# Editing a nanobody against an insect THAP4-like beta-barrel

The surface covered by the nanobody combined beta strands, rich in aromatic and other hydrophobic side chains, with loops bearing prolines and a few charged residues. It belonged to a THAP4-like heme-binding beta-barrel domain-containing protein from Pterygota. No binding measurements were used here, and every structure and outcome is a prediction.

Target sequence: MSIPKELEGKVVSENEAVKPLSWLVGRWRSETGRGSFPTIPTFEFAEELEFFVLGQQPLLNYTAFSFKPGPDVPMHCEKGFLRIKPGTNSLSFMVAHNLGLTVLEEGEVHGNEINLESKNIGRMSFAKDPAVTKLTRQLKLNGDVLEQIVHMETTNTPLTEHLVTKYRKI

Starting nanobody: QLQLVESGGGLVQAGGSLRLSCTASGSDYYMGWFRQGPGKEREFVASISDSGDKTYYVDSVKGRFTISRDNAKNTLYLQMNSLKSEDTAVYYCAAATNLFYAHWEHWGKGTRVTVSS

In silico complex, binder last:
Amino acid sequence: MSIPKELEGKVVSENEAVKPLSWLVGRWRSETGRGSFPTIPTFEFAEELEFFVLGQQPLLNYTAFSFKPGPDVPMHCEKGFLRIKPGTNSLSFMVAHNLGLTVLEEGEVHGNEINLESKNIGRMSFAKDPAVTKLTRQLKLNGDVLEQIVHMETTNTPLTEHLVTKYRKI
Amino acid sequence: QLQLVESGGGLVQAGGSLRLSCTASGSDYYMGWFRQGPGKEREFVASISDSGDKTYYVDSVKGRFTISRDNAKNTLYLQMNSLKSEDTAVYYCAAATNLFYAHWEHWGKGTRVTVSS
């Protein structure tokens, strides 16, 4: 975690507003990430996620880094904020992707399960086809295993499962 | 910067064959072929994993086209058999270090294939 040293003491496990998301707080590691889609070869990856609460903000700070283990080649990176409307189950997930997308996802938390879908997708002006037109994200904790499933729609392909990743807290 | 140079396009009669090549200036990429026909959007044709062991095809070319690669030469191939007039297009080589969100990072300038009836 790379934050100013003055703020290190403000990292907490939860606050009142993010209590419905407390199960997600922490660092999570997967060696078993898998990508697929009708137009691409399947691929595998390792990934670390981090969600943390800073002070009393009604949100989790988010980072994700994936890589190809062995040569340790960097792959995908996401950064953002998972915000909750206090006193409700309503979520907004604001995410920047290193491939040149910004995505506003919205949805709800119920128990230890989050379901989100894209409401707005920004694309860098030099992005190439096929364009991503919709994303959905499910995060679910079963026992000590966090599972993330991402579905994707492009200009070429209807909404189809793309990423499945299982993590353990580290 | 990775460079991709396609070759092997040309004029061919329907029912004929062509083999396209794409030479890459580097290694360790997922690779694929796309095409753009007259007045149409660019479309996916075929893709292959970095090791060459997994291949994918658009339905309209299955059984007729074969994608392959020679990693010692950093060269991608597309063997096109039983060509039809609707296969007429500019064919583009594409490459990526990873395929998160089906994103292709590098593109060649294309090679033209014309299938005459």
């Amino acid at each position: 975690m790379s934050i100013p040293k003055e703020l290190e003491g403000k990292v907490v496990s939860e606050n009142e507003a993010v209590k419905p998301l407390s199960w997600l707080v922490g660092r999570w590691r997967s060696e078993t990430g898998r990508g697929s889609f009708p137009t691409i070869p399947t691929f595998e990856f390792a990934e670390e996620l981090e969600f943390f609460v800073l002070g009393q903000q009604p949100l989790l700070n988010y980072t994700a880094f994936s890589f190809k283990p062995g040569p340790d080649v960097p792959m995908h990176c996401e950064k953002g904020f998972l915000r909750i409307k206090p006193g409700t189950n309503s979520l907004s997930f604001m995410v920047a992707h290193n491939l040149g997308l910004t995505v506003l996802e919205e949805g709800e938390v119920h128990g230890n399960e989050i379901n989100l879908e894209s409401k707005n997708i920004g694309r860098m002006s030099f992005a190439k086809d096929p364009a991503v037109t919709k994303l959905t994200r499910q995060l679910k904790l079963n026992g000590d295993v966090l599972e993330q499933i991402v579905h994707m729609e492009t200009t070429n392909t209807p909404l189809t499962e793309h990423l499945v990743t299982k993590y353990r807290k580290i | 910067q990775l460079q991709l140079v396609e070759s092997g396009g040309g004029l061919v009669q329907a029912g004929g064959s062509l083999r396209l090549s794409c030479t890459a200036s580097g290694s360790d990429y997922y690779m694929g072929w796309f095409r753009q026909g007259p007045g149409k959007e660019r479309e996916f044709v075929a893709s292959i994993s970095d090791s060459g062991d997994k291949t994918y095809y658009v339905d309209s070319v299955k059984g007729r086209f074969t994608i392959s690669r020679d990693n010692a030469k950093n060269t991608l191939y597309l063997q096109m058999n039983s060509l039809k007039s609707e296969d007429t297009a500019v064919y583009y080589c594409a490459a990526a270090t990873n395929l998160f969100y089906a994103h292709w990072e590098h593109w060649g300038k294309g090679t033209r294939v014309t299938v005459s009836s």

Residues are numbered sequentially along each chain, not by an antibody scheme. Each step edited the parent sequence, the best design up to that point, and was compared with it.

Step 1. S49G+F100Y was disfavored by the calculation. Glycine gave up most of the contact between binder S49 and target P41. Y100 kept the phenylalanine's packing against target F43, F45, M75, H76 and L163 and added a hydrogen bond to S66. The weakened proline contact may have been the cost, but neither edit was tested alone.

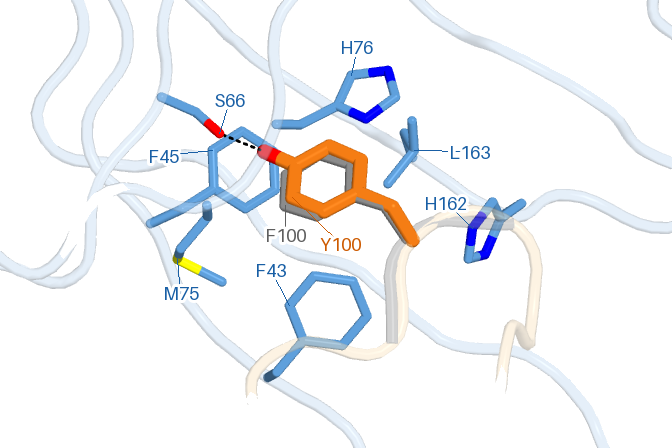
F100Y, with the old side chain in gray, the new one in orange, and target residues including F43, F45 and S66 in blue. The close-ups each come from a single predicted structure, whose polar contacts are dashed; only those that persist from model to model count as bonds in the text.

Step 2. S47Q+F100Y came out far behind in the prediction. Binder S47 had hydrogen-bonded to the backbone of target T39 and rested against P41. The edited nanobody could not be placed reliably, so there were no new contacts to explain the loss.

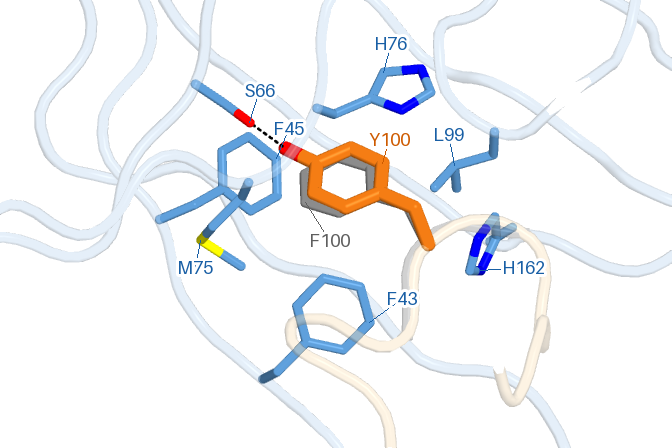
F100Y beside target F43, F45, S66 and M75.

Step 3. With F100H, the modelled interface improved. Histidine left target M75 but stayed against F43, F45, H76 and L163 and hydrogen-bonded to S66. Binder H103 and the backbone of W104 also gained hydrogen bonds to target D129. A compact polar ring seemed to suit this partly polar site, and the edit was carried forward.

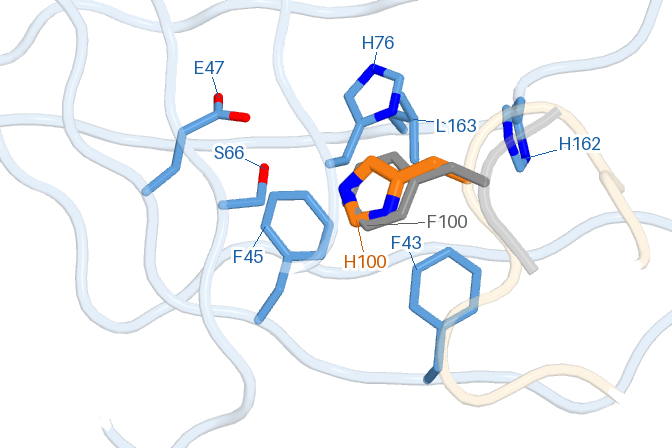
F100H among target F43, F45, S66 and H76.

Step 4. N98I+Y101W was predicted to be harmful. Binder position 98 traded a hydrogen bond to the backbone of target M75 for packing against F43 and F45. Tryptophan hydrogen-bonded to target H76 and H97 but lacked the tyrosine's bond to E78. Either lost bond could have mattered.

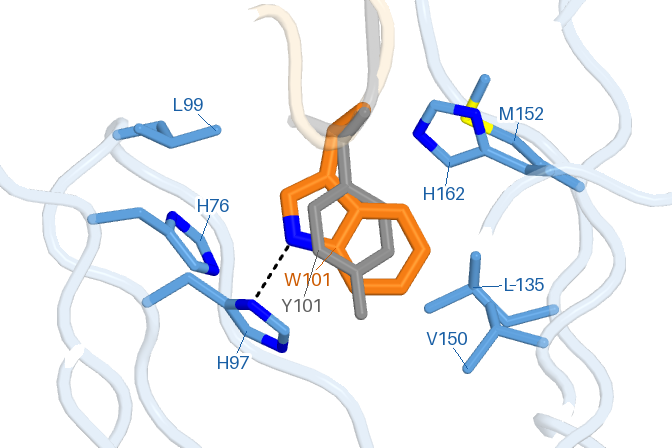
Y101W with target H76, H97, L135 and M152.

Step 5. T97K+N98M came out ahead in the prediction. Binder T97 had only grazed target M75, whereas K97 made a backbone hydrogen bond to K68. Methionine gave up the asparagine's hydrogen bond but lay across target F45, S66, F67, K68 and M75, a reach plausibly owed to its long, flexible side chain. Both edits entered the parent sequence, their separate contributions unknown.

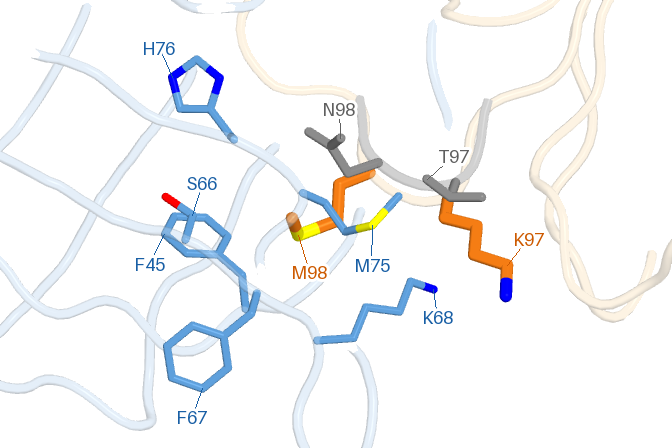
T97K+N98M near target F45, S66, F67, K68 and M75.

Step 6. The calculation disfavored H103Q. Glutamine still touched target L99 and D129 but lost the histidine's hydrogen bond to D129, and binder Y101 slipped off target L99. The rigid ring may have presented its donor to the carboxylate better than a flexible amide could.

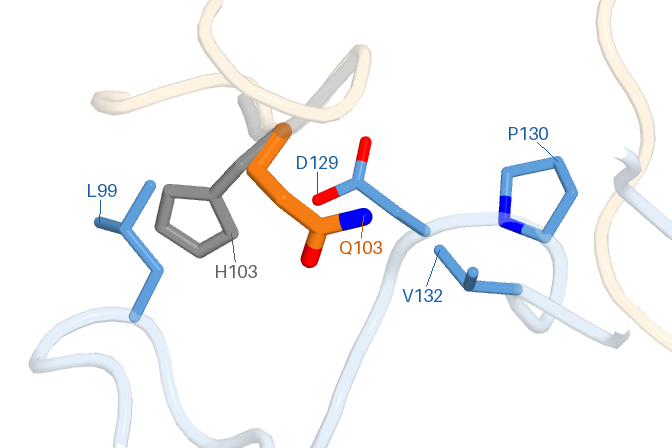
H103Q next to target L99, D129 and P130.

Step 7. H100L made the modelled interface deteriorate sharply. Leucine retained contact with target F43, F45, H76 and L163, but neither touched nor hydrogen-bonded to S66. Hydrophobic bulk apparently could not replace a flat, polar ring here.

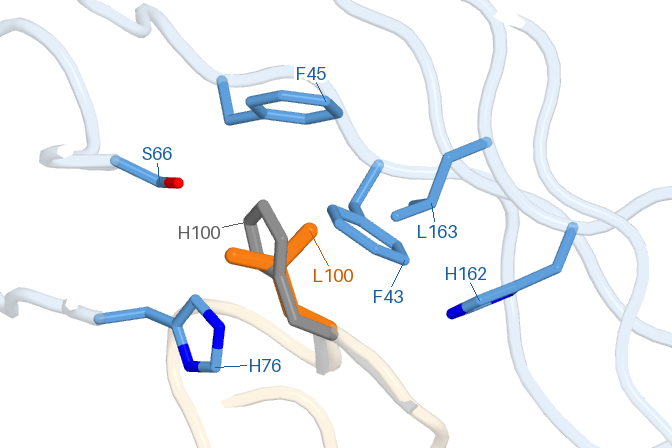
H100L amid target F43, F45, S66 and L163.

Step 8. D50T+Y101V was strongly disfavored by the calculation, and no dependable pose emerged. Binder D50 had no stable contact in the parent sequence, while Y101 lay among target H76, H97, L99, L135, V150, M152 and L163 and bonded to E78. Shrinking the tyrosine was therefore the likelier cause.

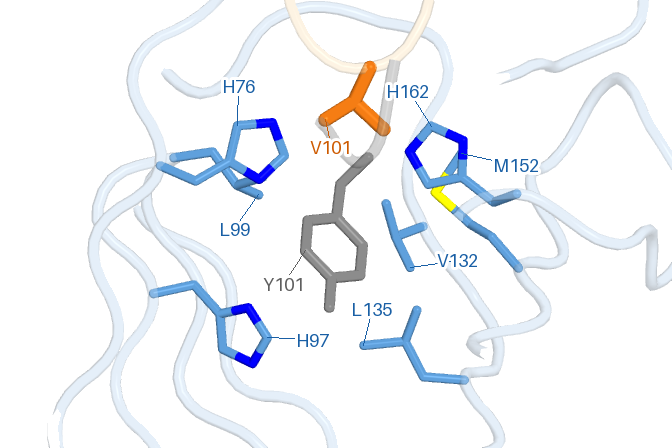
Y101V with target H76, H97, L135 and M152.

Step 9. W104R was predicted to be very harmful. Tryptophan had leaned on target I40 and made a backbone hydrogen bond to D129. Arginine lost both and lay beside target K128, where the positive charges probably repelled each other. The nanobody also shifted on the target.

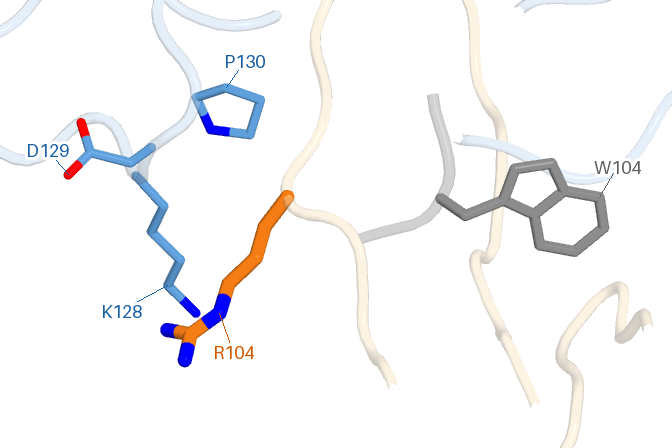
W104R near target K128, D129 and P130, with the old binder laid onto the new pose.

Step 10. H100F+A102V fell far behind in the prediction. Phenylalanine removed the hydrogen bond to target S66. Valine pressed against target F37, I40 and M152, which alanine had only brushed, and binder W104 lost contact with I40. Crowding at position 102 was a possible contributor.

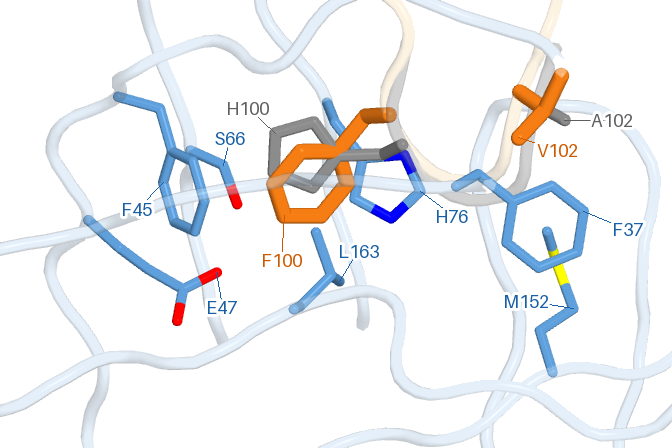
H100F+A102V among target F37, F45, S66 and M152.

Step 11. With Y101R, the modelled interface deteriorated. Arginine replaced the hydrogen bond to target E78 with a salt bridge, but it approached the positive R137 and lost packing against H76, H97, V150 and L163. The ion pair apparently did not make up for the missing ring and the nearby like charge.

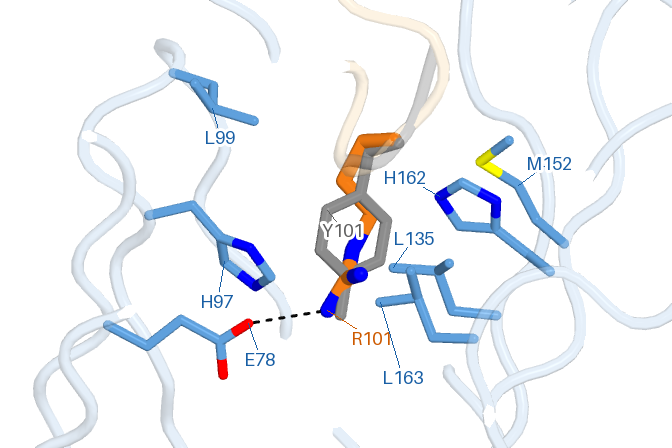
Y101R beside target E78, H97, L135 and M152.

Step 12. Y101W alone came out behind in the prediction. Tryptophan hydrogen-bonded to target H97 but lost the bond to E78 and the packing against H76 and L163. Together with steps 4 and 11, this suggested that the pocket suited tyrosine's combination of a single ring and a hydroxyl.

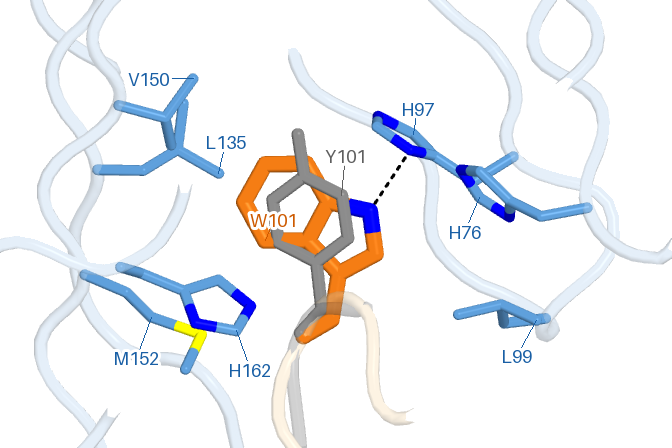
Y101W among target H97, L135, V150 and M152.

Step 13. The calculation strongly disfavored A102R+H103F. Unlike the small alanine, arginine lay against target F37, I40, P130, M152 and T154, and it bonded to the P130 backbone. Phenylalanine reached target M124 but lost the bond to D129. That loss, or a charge in largely nonpolar surroundings, may have outweighed the added contacts.

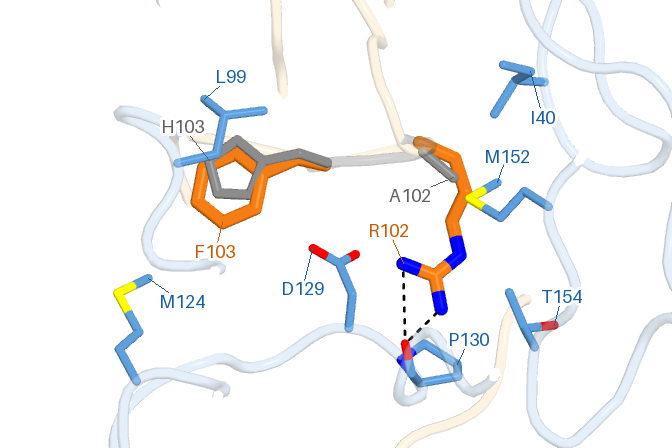
A102R+H103F with target I40, M124, D129 and P130.

Step 14. S47R was predicted to be harmful. Arginine exchanged the serine's hydrogen bond to the target T39 backbone for bonds to the P38 and I40 backbones. Binder S49 and Y56 lost their packing on that loop, suggesting that the long side chain displaced its neighbors.

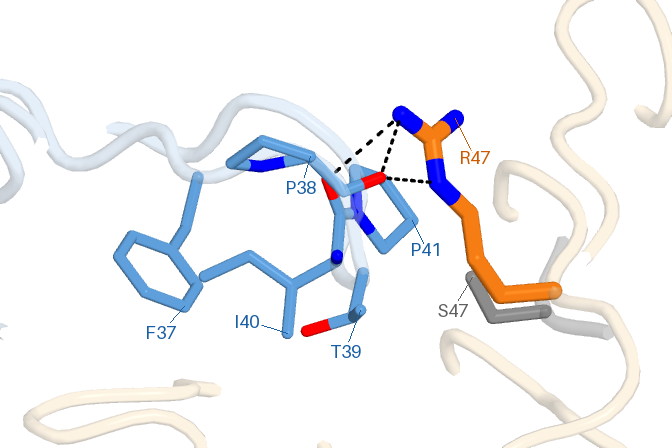
S47R along the target loop from F37 to P41.

Step 15. K97N+H100F was disfavored by the calculation. Asparagine scarcely reached target K68, and the backbone hydrogen bond there disappeared. Phenylalanine kept the histidine's packing without its bond to target S66. Either loss could have contributed.

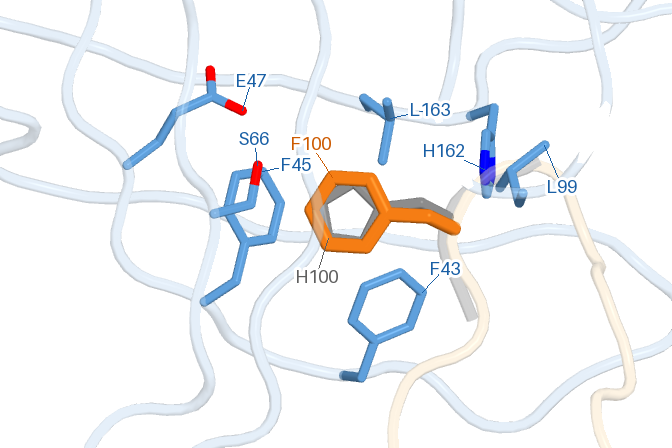
H100F near target F43, F45, S66 and L163.

Step 16. H100F alone also came out behind in the prediction. The bond to target S66 was lost, as were the contacts of binder M98 with S66 and binder W104 with target I40. This reversal supported step 3. Because it cost less than step 10, A102V had probably done harm of its own.

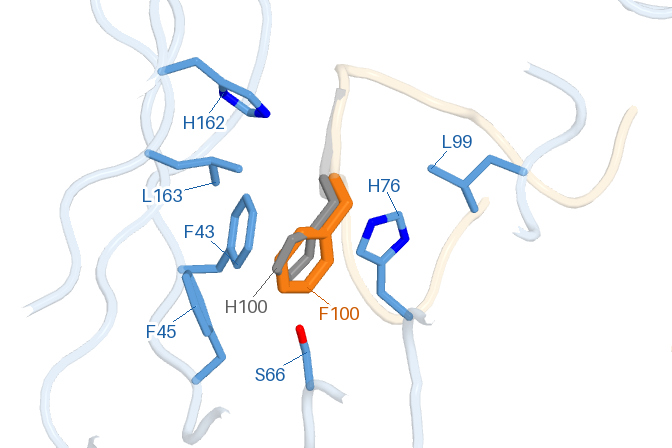
H100F with target F43, F45, S66 and H76.

Step 17. With S47E+D50T, the modelled interface deteriorated greatly. Glutamate bonded to the backbone of target I40 instead of T39, and binder S49 lost contact with target P41. Binder position 50 had no lasting contact before or after. A larger, charged residue at 47 again seemed unsuitable, though the contacts did not explain the size of the drop.

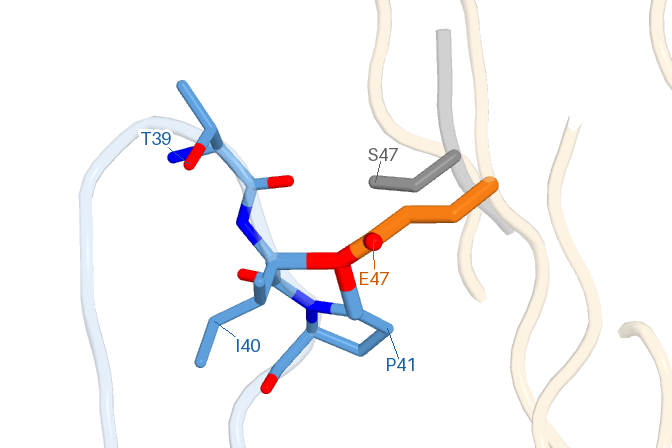
S47E beside target T39, I40 and P41.

The best design was the one from step 5. It carried T97K+N98M+H100 in its third complementarity-determining loop, the histidine coming from F100H, and stood far ahead of the start in the prediction, with a confidently modelled interface.

Final nanobody: QLQLVESGGGLVQAGGSLRLSCTASGSDYYMGWFRQGPGKEREFVASISDSGDKTYYVDSVKGRFTISRDNAKNTLYLQMNSLKSEDTAVYYCAAAKMLHYAHWEHWGKGTRVTVSS

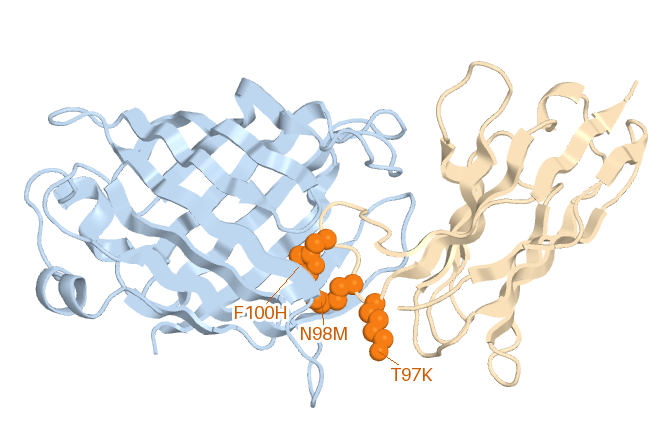
The final complex, with the target in pale blue, the binder in pale orange and the side chains that differ from the start as orange spheres.

Against this target, the predictions favored an interface carried by binder positions 97 to 104, combining packing with well-placed hydrogen bonds. At its center were histidine at 100, bonded to target S66, and tyrosine at 101, filling a largely hydrophobic pocket and reaching target E78. Binder K97 and M98 were favored as a pair, supplying a backbone bond and broad, flexible packing. Binder H103 and W104 held target D129, while binder L99 and W104 provided nonpolar contact with target I40. Small serines at binder 47 and 49 appeared to leave room for Y56 along the target loop around P41.

The predictions argued against long charged side chains at binder 47, purely hydrophobic ones at 100, replacing the tyrosine at 101 or the histidine at 103, and a positive charge at 104. Less certainly, they favored keeping position 102 as small as alanine. Several disfavored designs gained contacts, so a new contact had to be weighed against the bonds and packing it displaced.